Designing a minibinder against a beta-strand site on a major tail protein

The target is a major tail protein, a member of the family that builds the tail tube of many bacteriophages. The chosen site poses a mixed chemical problem. One target strand offers its backbone for pairing, and greasy side chains lie beside it, but lysines, an arginine and several acids surround them. A binder has to cover the oily parts, satisfy the backbone, and place its charges sensibly among the target's own.

Target sequence: MTDTLKVYKSDDVVGTAERGEDGKAKVTIDGLEANTDYPAGTYQVSFSNENGESEKVDVPSFKTKPIAVTGVTLDKSTLSLEEGATGNLVATVAPSTATDKTVTFASSDKEIATVDNTGKVTAVKEGNADITVTTKDGSKTAKCTLTVTAKTIAVTGVTIEPKTASVDVDATTKLNSTVAPSTATNKSVSYKSSDEAVATVSSNGTVTGVAKGEATITVTTKDGSKTDTAKVTVNAVEEPEPEPDPEEPDTEE

Starting binder, 64 residues: MLDVLELKEIIEKEKNPDEPNTYTVILELKDKDTGEIMYLILSIRIDEDTVEFILIELEKKKKK

The predicted pose of the binder on its target:
């Protein structure tokens, strides 16, 4: 006589197995929810043979296991932000079916960067920091290396002084430029003469007079192409007035 | 035919951390044909999304 194990849910048979040569019958029921209480009597079992079937017996209450976290990843392994800027890190917990996907974020140096519980990173001070996500279940981690760069400050203008200058042919005069604001990140400038046949200008603002006339010297900022101008008048060098001829002595004599 | 007389014992086994919740359910039954008292030993293994029922023994006179 071969006994059959029957498993019921409500009044429906959901699995059967005959007892094998090892004396065991095995029924596996799939499709349950993880981390879930199943009250007593959710499933019943009976045993049957050629002569009939036993009464159903309630299966005691049970709770399925939670699905464990196996890992975590971040959408970025590196991140670069200017001071004062923000970025986001998105954590993905594996498997996607994990019961407890709770994570926390931490910064290795809050003076350099902070991170909130949603993964929002705030850059505070130039430097480097690691942002680490850690899963509550299993303490799995992932890391993003953050570089915080100094905030760039844009040029808003440039001023050349003096606005007018005079220089003799072959002489020089210096024009000075001041970039605003004084805290601008890139204060580089270039100079250009409107007429190099009249006046030339060096990279540092030194003007050389070439020939009598006027030229306009323009300073231009590398950042933002802000400009200002100075008018340079080049004067010809006057020849010295000849000395009067010495009076020749009268000799008569 | 077997009448269920009494649930005798529920034993939860946690000796191996790699085996999830496993229960041994021991039932006292009566064989209607012979009048004998019998013991059913059913192992129940519980995992994340499955439950597994293993009929181990149907013995006369004693439980495991």
């Amino acid at each position: 006589m071969t006994d059959t194990l029957k498993v019921y849910k409500s009044d429906d048979v959901v699995g059967t197995a005959e007892r094998g040569e090892d004396g065991k019958a095995k029924v596996t029921i799939d499709g349950l929810e993880a981390n879930t209480d199943y009250p007593a009597g959710t499933y019943q079992v009976s045993f049957s043979n050629e002569n009939g079937e036993s009464e159903k017996v309630d299966v005691p209450s049970f709770k399925t296991k939670p699905i464990a976290v196996t890992g975590v990843t971040l959408d970025k392994s590196t991140l670069s932000l200017e001071e004062g800027a923000t970025g986001n890190l998105v954590a993905t917990v594996a498997p996607s079916t994990a019961t407890d996907k709770t994570v926390t974020f931490a910064s290795s140096d809050k003076e350099i960067a902070t991170v909130d519980n949603t993964g929002k990173v705030t850059a505070v001070k130039e430097g480097n920091a690691d942002i680490t996500v850690t899963t509550k279940d299993g303490s799995k981690t992932a890391k993003c290396t953050l570089t915080v760069t100094a905030k760039t400050i844009a040029v808003t203008g440039v001023t050349i002084e003096p606005k007018t200058a005079s220089v003799d042919v072959d002489a020089t005069t210096k024009l000075n430029s001041t970039v605003a604001p004084s805290t601008a990140t890139n204060k580089s400038v270039s100079y250009k003469s409107s007429d190099e046949a009249v006046a030339t200008v060096s990279s540092n603002g030194t003007v050389t007079g070439v020939a009598k006339g006027e030229a306009t010297i323009t300073v231009t900022t590398k950042d933002g192409s802000k400009t200002d101008t100075a008018k340079v008048t080049v004067n010809a060098v006057e020849e010295p007035e000849p000395e009067p001829d010495p009076e020749e002595p009268d000799t008569e004599e | 035919m077997l009448d269920v007389l009494e649930l005798k014992e529920i034993i939860e086994k946690e000796k191996n951390p790699d085996e999830p919740n496993t229960y041994t359910v021991i039932l006292e039954l009566k064989d209607k044909d012979t009048g004998e008292i019998m013991y059913l030993i059913l192992s129940i293994r519980i995992d994340e999304d499955t439950v597994e029922f293993i009929l181990i023994e149907l013995e006369k006179k004693k439980k495991k």

In the starting model, the binder's fourth strand ran along target residues Ala25 to Asp30. Binder Val51, Phe53 and Leu55 made backbone hydrogen bonds to target Ile29, Val27 and Ala25. The preceding loop, Asp47 to Asp49, met target Lys65, Ala34, Gly31 and Leu32. Structures and outcomes alike are computed, not measured: every effect below rests on how a structure prediction model scored the interface.

1. The first variant carried Ile44Val/Leu55Gln. On the binder's third strand, Ile44 only grazed target Val59 and Pro60. Leu55, on the fourth, lay against Arg19, Ala25 and Phe47 and paired with the backbone of Ala25. Predicted binding was greatly reduced, and the parent was kept. The model no longer settled on a placement for the binder, so there were no new contacts to read. Polar Gln probably suited the greasy side of this contact poorly, though the two substitutions were not separated.

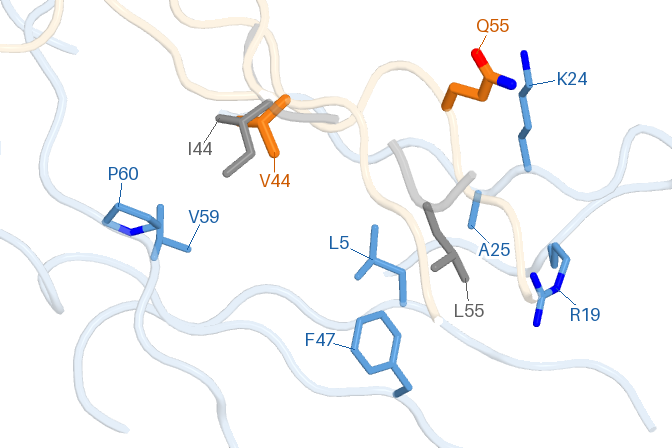
Leu55Gln and Ile44Val laid onto the earlier design's pose, with old side chains in gray, new ones in orange, and target residues including Arg19, Ala25, Phe47 and Pro60 in blue. Dashes in these pictures mark polar contacts in a single prediction; the discussion ignores those that don't recur across predictions.

2. Asp47Val/Ile54Leu came next. Asp47, in the loop before strand four, formed both a backbone hydrogen bond and a salt bridge with target Lys65; Ile54 covered part of Lys26. Predicted binding was essentially unchanged, so the parent stayed. Val47 kept the backbone bond but lost the salt bridge, while Leu54 still covered Lys26. The retained backbone bond may explain why losing the charge pair cost so little.

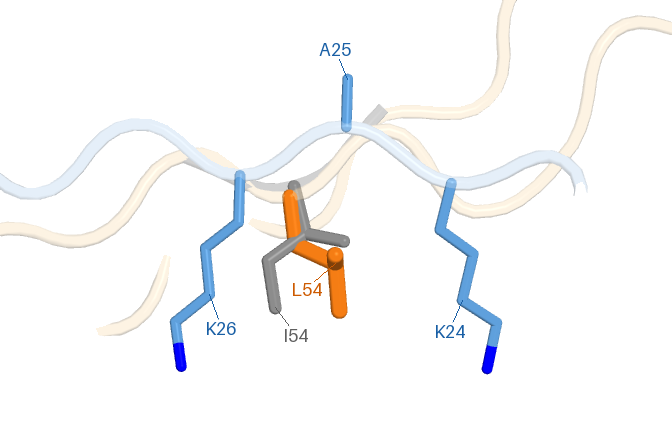
Ile54Leu beside target Lys24, Ala25 and Lys26.

3. This variant combined Leu42Asn/Asp49Glu. Leu42, on strand three, sat against target Leu5 and Val45, and Asp49 held the backbones of Gly31 and Leu32. The variant was a poorer predicted binder and was not carried forward. Glu49 preserved both backbone bonds and also touched Leu32, whereas Asn42 merely brushed Phe47. Putting a polar side chain where a greasy one had met Leu5 and Val45 is the likelier cause, but the pair was tested together.

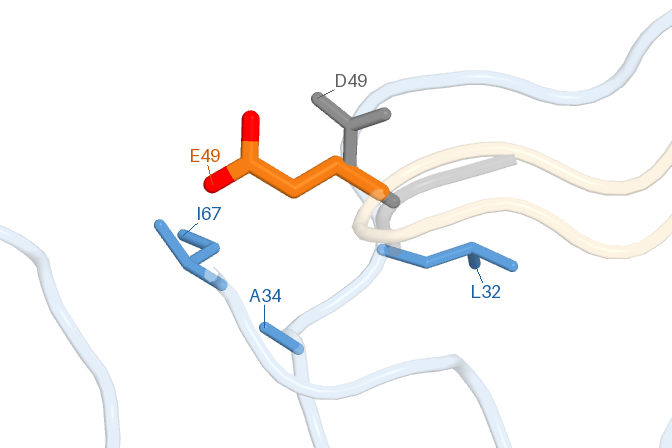
Asp49Glu beside target Leu32, Ala34 and Ile67.

4. Glu48Asp/Leu55Trp returned to position 55. Glu48 bonded through its backbone to target Ala34 and lay over Lys65 and Ile67; Leu55 had the Arg19, Ala25 and Phe47 contacts already described. The variant ranked far worse by prediction, leaving the parent in place. Again the model found no dependable placement. Trp is much bulkier than Leu and may not have fitted, but the shorter acid at 48 could also have contributed.

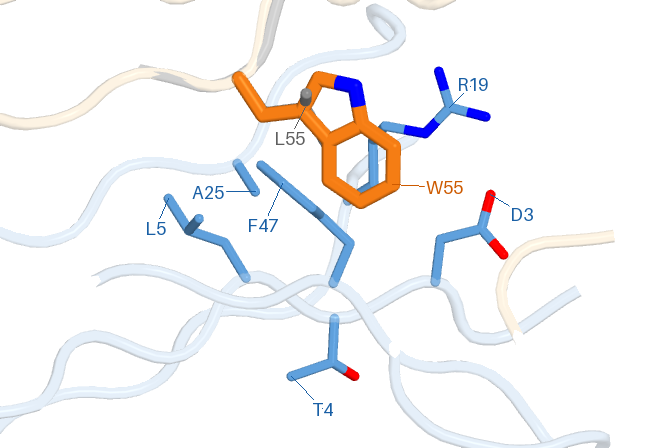
Leu55Trp, with target Leu5, Arg19, Ala25 and Phe47 among the residues drawn.

5. Thr50Met/Phe53Tyr altered two neighbors on strand four. Thr50 rested on target Asp30. Phe53 was buried among Val7, Ile29, Val45 and Val59, with a backbone bond to Val27. Predicted binding fell sharply, and neither substitution was kept. No reliable pose remained. Tyr's added hydroxyl is polar and may have been unwelcome in such oily surroundings, although Thr50Met was not tested apart from it.

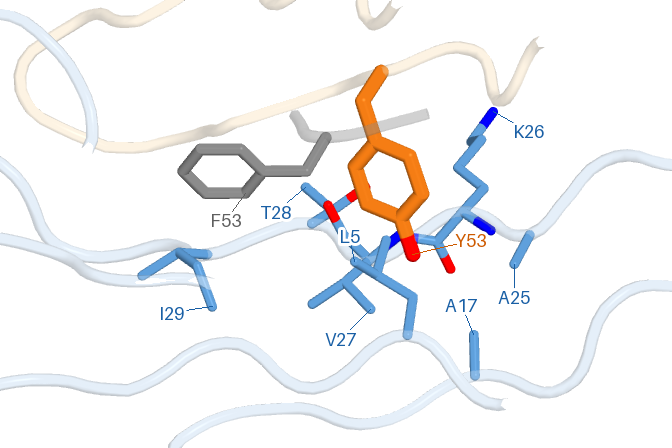
Phe53Tyr laid onto the earlier design's pose, near target Leu5, Ala25, Val27 and Ile29.

6. Met1Glu/Phe53Trp put a larger aromatic at the same central position. Met1, at the binder's start, touched target Gly52, while Phe53 had its valine and isoleucine contacts. Predicted binding was reduced, though less drastically than in the previous variant, and the parent remained. Trp53 kept Val7, Val45, Val59 and the backbone bond to Val27 but lost Ile29; Glu1 only grazed Asn51. Trp's extra bulk may have disturbed the fit, but a share from Met1Glu cannot be excluded.

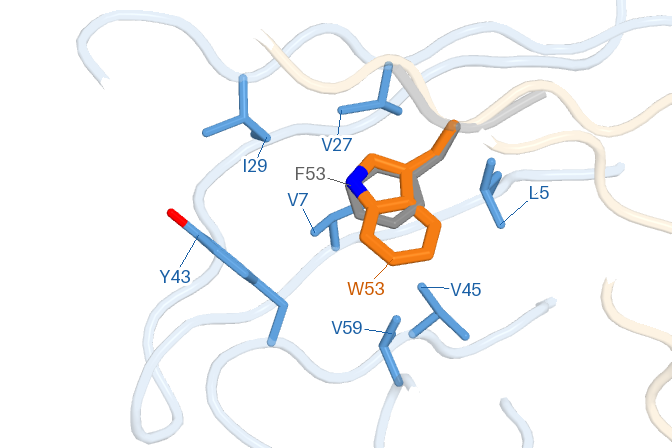
Phe53Trp among target Val7, Val27, Ile29, Val45 and Val59.

7. Val51Ile/Leu58Lys followed. Val51, on strand four, paired with the backbone of target Ile29 and covered Ile29, Leu32 and Phe62. Leu58, further along, lightly touched Asp3 and Arg19. The variant's predicted binding was much the same as the parent's, which was retained. Ile51 reproduced every contact of Val51, and Lys58 held no steady one. Ile is just slightly larger than Val and equally greasy, which probably accounts for the easy exchange.

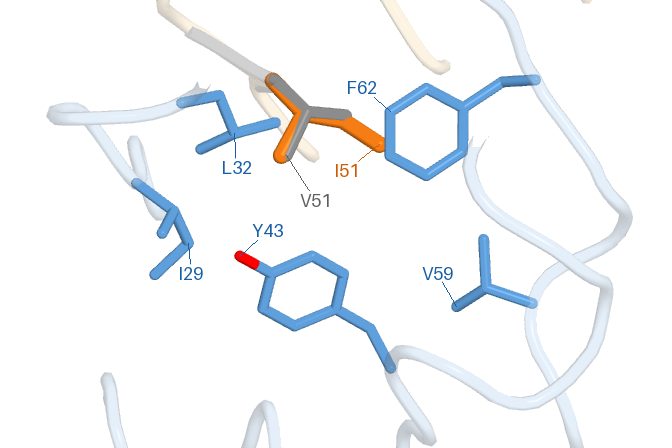
Val51Ile beside target Ile29, Leu32, Val59 and Phe62.

8. Phe53His/Leu58Thr tested position 53 once more. Phe53 still filled the space between target Val7, Ile29, Val45 and Val59, and Leu58 made its light contacts with Asp3 and Arg19. This variant was a far poorer predicted binder, so both substitutions were dropped. The model lost a trustworthy pose. His is aromatic but more polar than Phe, a plausible mismatch with those aliphatic neighbors, though Leu58Thr was present too.

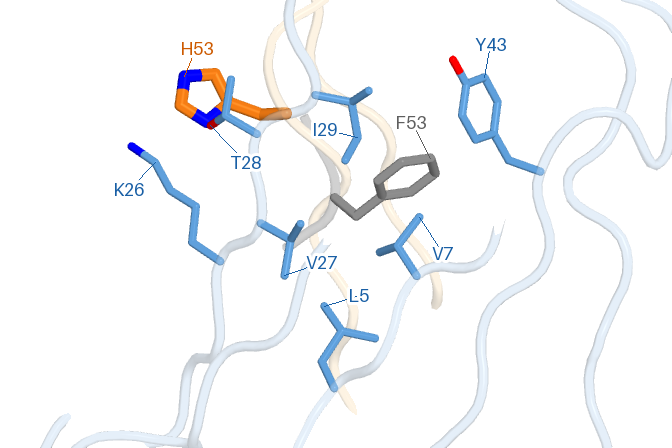
Phe53His laid onto the earlier design's pose, near target Val7, Val27, Ile29 and Tyr43.

9. Val25Ala/Ile46Met trimmed one side chain and reshaped another. Val25, on strand two, lay against target Pro60; Ile46, on strand three, covered Phe62 and Thr64. Predicted binding held level, and the parent was kept. Ala25 had no steady contact, while Met46 reached Phe62 and Lys63. Met is also greasy, which likely let it replace Ile against the Phe62 ring.

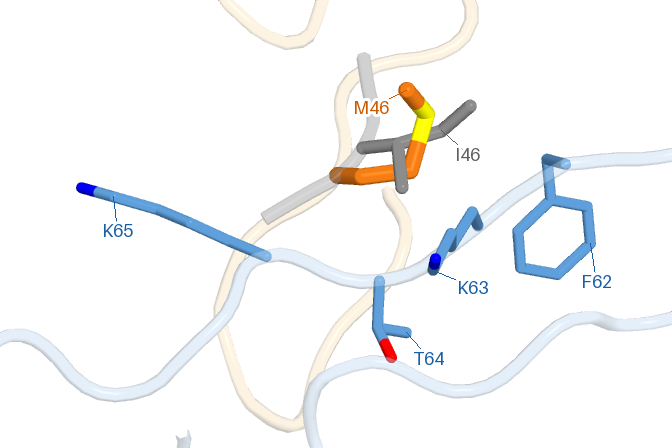
Ile46Met beside target Phe62, Lys63, Thr64 and Lys65.

10. Glu48Gln/Phe53Gly changed the loop and the strand together. Glu48 lay on target Lys65 and Ile67 and bonded to Ala34 through its backbone; Phe53 kept its central greasy place. Predicted binding dropped severely, and the parent carried on. No confident placement survived. Gly has no side chain to fill the space of the Phe ring, the probable main loss, but removal of the charge at 48 may have added to it.

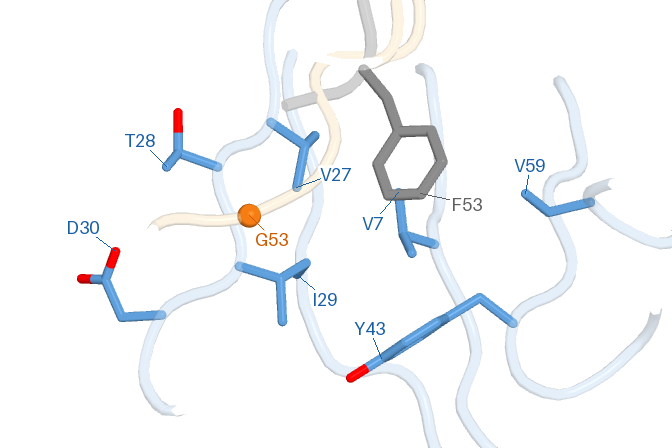
Phe53Gly laid onto the earlier design's pose, near target Val7, Val27, Ile29 and Val59.

11. Met1Leu/Ile54Trp was next. Met1 touched target Gly52, and Ile54 sat on Lys26. The variant ranked about level with the parent by prediction, and the parent stayed. Leu1 had no steady contact, while Trp54 still covered Lys26. Position 54 seemed to accept different sizes of greasy side chain, perhaps because each could lie along the lysine's hydrocarbon portion.

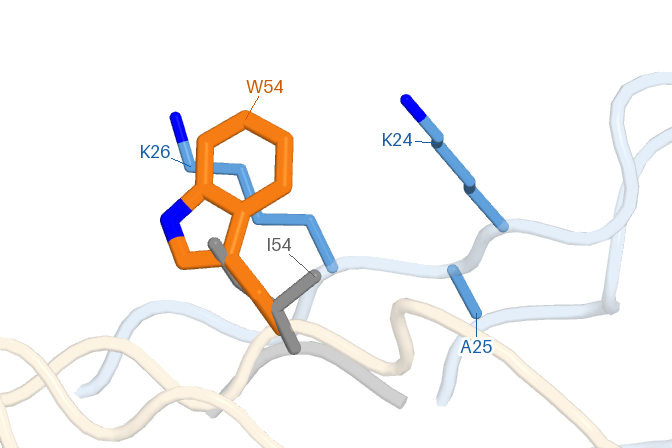
Ile54Trp beside target Lys24, Ala25 and Lys26.

12. Leu40Glu/Leu55Ile paired a new charge with a subtle change of shape. Leu40, on strand three, contacted target Phe47; Leu55 covered Arg19, Ala25 and Phe47 and bonded to the backbone of Ala25. Predicted binding did not change appreciably, and neither substitution was adopted. Glu40 formed a salt bridge with Arg19 and a hydrogen bond to Thr2, still touching Phe47. Ile55 kept the old contacts and added Leu5. Opposite charge at 40 and preserved greasiness at 55 probably offset any losses.

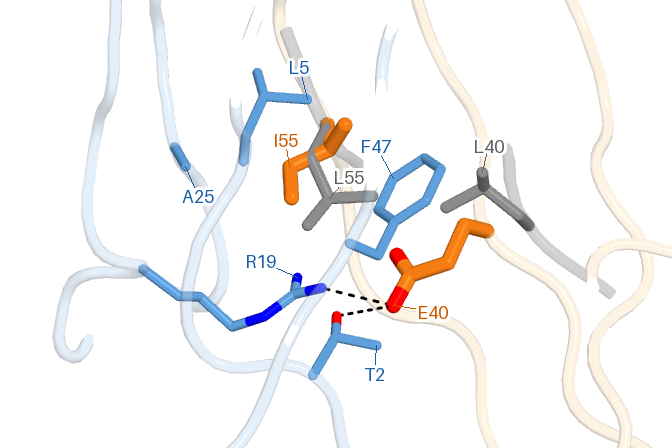
Leu55Ile and Leu40Glu beside target Thr2, Leu5, Arg19, Ala25 and Phe47.

13. Met1Gln/Pro17Asp changed two loop residues. Met1 rested on target Gly52, whereas Pro17 had no steady target contact. The prediction barely distinguished this variant from the parent, which was retained. Neither Gln1 nor Asp17 made a steady contact. The Met1 contact therefore appeared to contribute little, and Pro17 lay away from the interface.

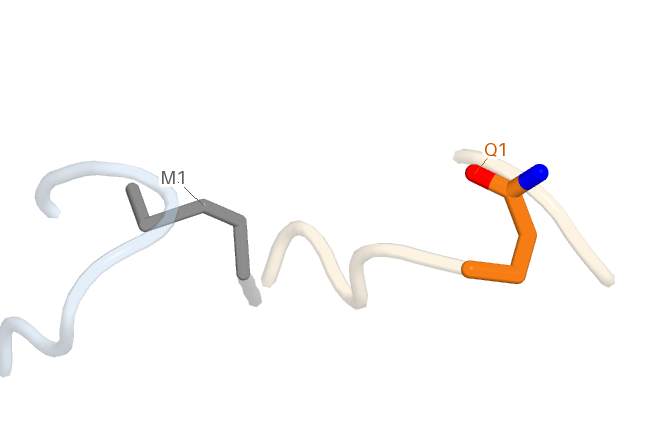
Met1Gln, with the old binder laid onto the new pose and no target residue close enough to be drawn.

14. Glu9Met/Ile54Thr came next. Glu9, on strand one, had no steady target contact, and Ile54 covered Lys26. Predicted binding was improved, and both substitutions entered the new parent. Met9 now lay against Val57 and Pro60, while Thr54 touched Lys24 and Lys26. Nearby, binder Leu5 met Ser54 and Leu7 met Ser46 and Ser54, though several older contacts were lost. The new greasy contact at 9 is a reasonable explanation, but Thr54 may also have helped.

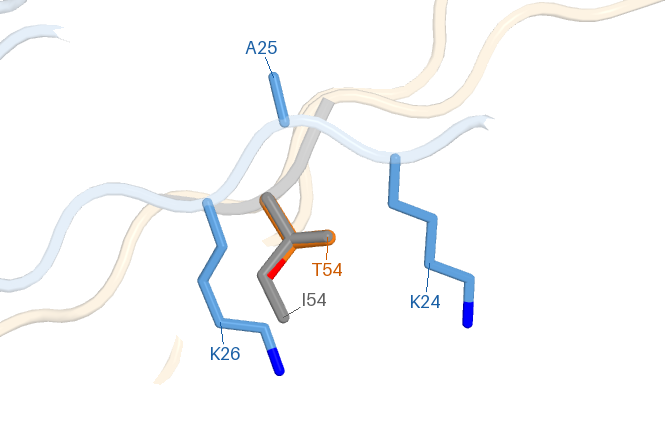
Ile54Thr beside target Lys24, Ala25 and Lys26.

15. Leu2Asp/Ile56Glu was built on that parent. Leu2, near the binder's start, had no steady target contact; Ile56, on strand four, lay against Lys24. The variant was a better predicted binder, and both substitutions were carried forward. Asp2 still touched nothing steadily, while Glu56 stayed on Lys24. An acid beside a lysine is favorable by charge, which probably helped, although the contribution of Leu2Asp is unresolved.

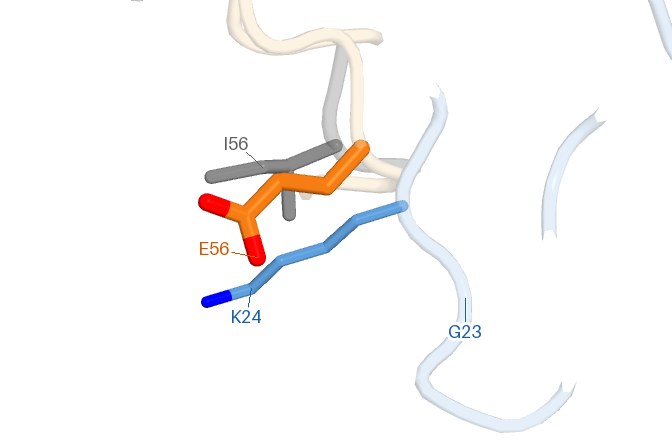
Ile56Glu beside target Gly23 and Lys24.

16. Tyr23Ile/Asp49Leu was tried on the updated parent. Tyr23, on strand two, had no steady contact, and Asp49 bonded to the backbones of target Gly31 and Leu32. Predicted binding was unaffected to any clear degree, so the parent stood. Ile23 brushed Pro60, Ser61 and Phe62. Leu49 kept both backbone bonds and added Glu33, Ala34 and Ile67. The bonds at 49 come from the backbone, which may explain its tolerance of a different side chain.

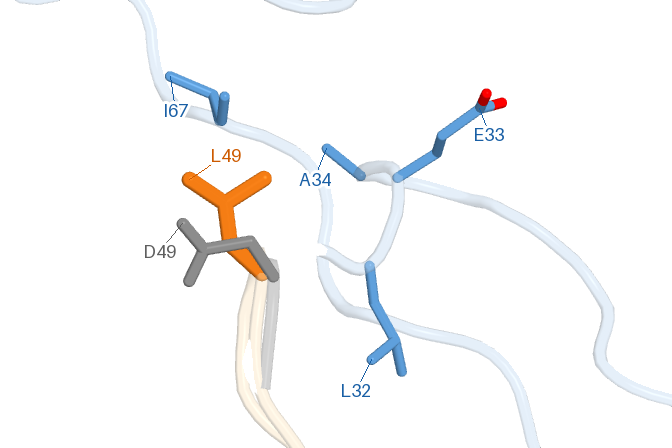
Asp49Leu beside target Leu32, Glu33, Ala34 and Ile67.

17. Glu6Pro/Glu52Ala removed two acids. Glu6, on strand one, barely met target Glu55; Glu52, on strand four, covered Lys26 and hydrogen-bonded to Thr28. The variant ranked worse by prediction, and the parent was kept. Pro6 touched Glu55 just as lightly. Ala52 contacted Thr28 but no longer Lys26. Losing the negative charge beside that lysine is a likely cause, though Pro in strand one could also have done harm.

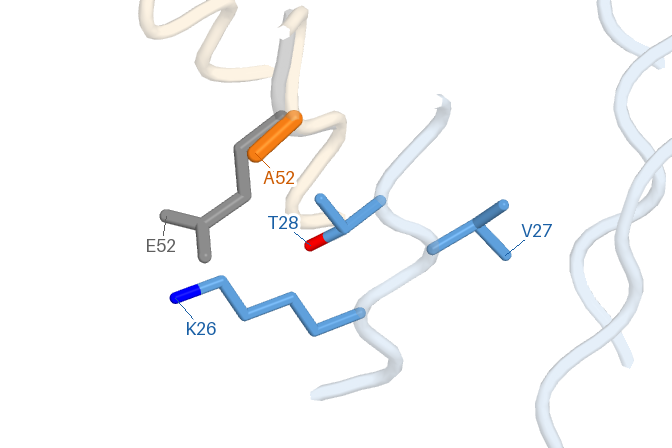
Glu52Ala beside target Lys26, Val27 and Thr28.

18. Val25Leu/Leu42Ile exchanged greasy residues for greasy residues. Val25 lay on target Pro60, and Leu42 on Val45. Predicted binding was again about equal to the parent's, and neither substitution was taken up. Leu25 kept Pro60, while Ile42 only brushed Leu5. Retained greasiness at both positions probably kept the effect small.

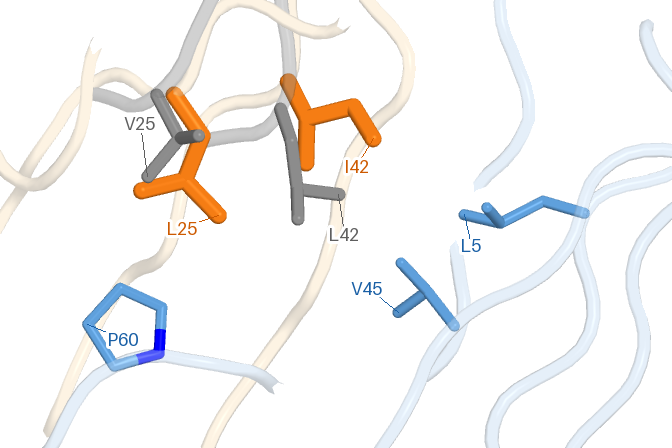
Val25Leu and Leu42Ile beside target Leu5, Val45 and Pro60.

The best design overall was therefore the parent from variant 15, carrying Leu2Asp, Glu9Met, Ile54Thr and Ile56Glu. It ranked far better than the starting binder by prediction; whether it binds in reality is unknown.

Final binder sequence: MDDVLELKMIIEKEKNPDEPNTYTVILELKDKDTGEIMYLILSIRIDEDTVEFTLEELEKKKKK

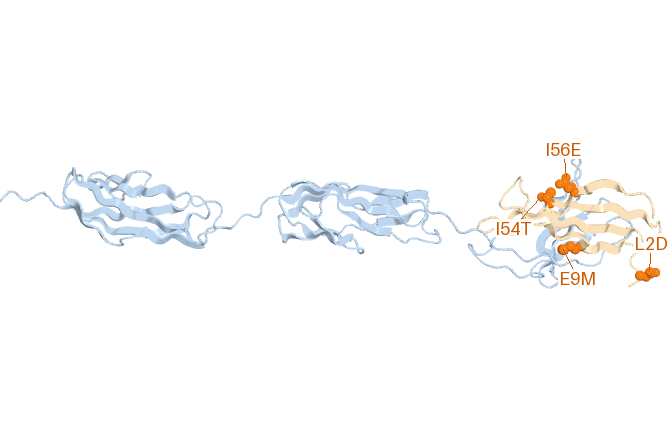
The whole final complex, with the target in pale blue, the binder in pale orange, and side chains that differ from the start as orange spheres.

The predictions favor a binder whose fourth strand pairs with target residues Ala25 to Ile29. Phe53 looks central: Tyr, Trp, His and Gly all accompanied losses, so a greasy ring of Phe's size is the safest choice among Val7, Ile29 and Val59. At 55, Leu or Ile is favored over Gln or Trp, and at 51, Val or Ile serves. Position 42 appears to want a greasy side chain, and Met at 9 is promising against Val57 and Pro60. Around the lysines, the models favor acids: Glu52 near Lys26 and Glu56 near Lys24. Glu48 is best left alone, since both replacements accompanied severe losses. Positions 1, 25 and 54 tolerated several side chains, and 47 and 49 tolerated some changes while their backbone bonds remained. What to avoid is polarity or a poor fit at the greasy center, and loss of acids beside the lysines. Because substitutions came in pairs, the individual lessons at 9, 42, 48, 52, 53 and 56 remain provisional.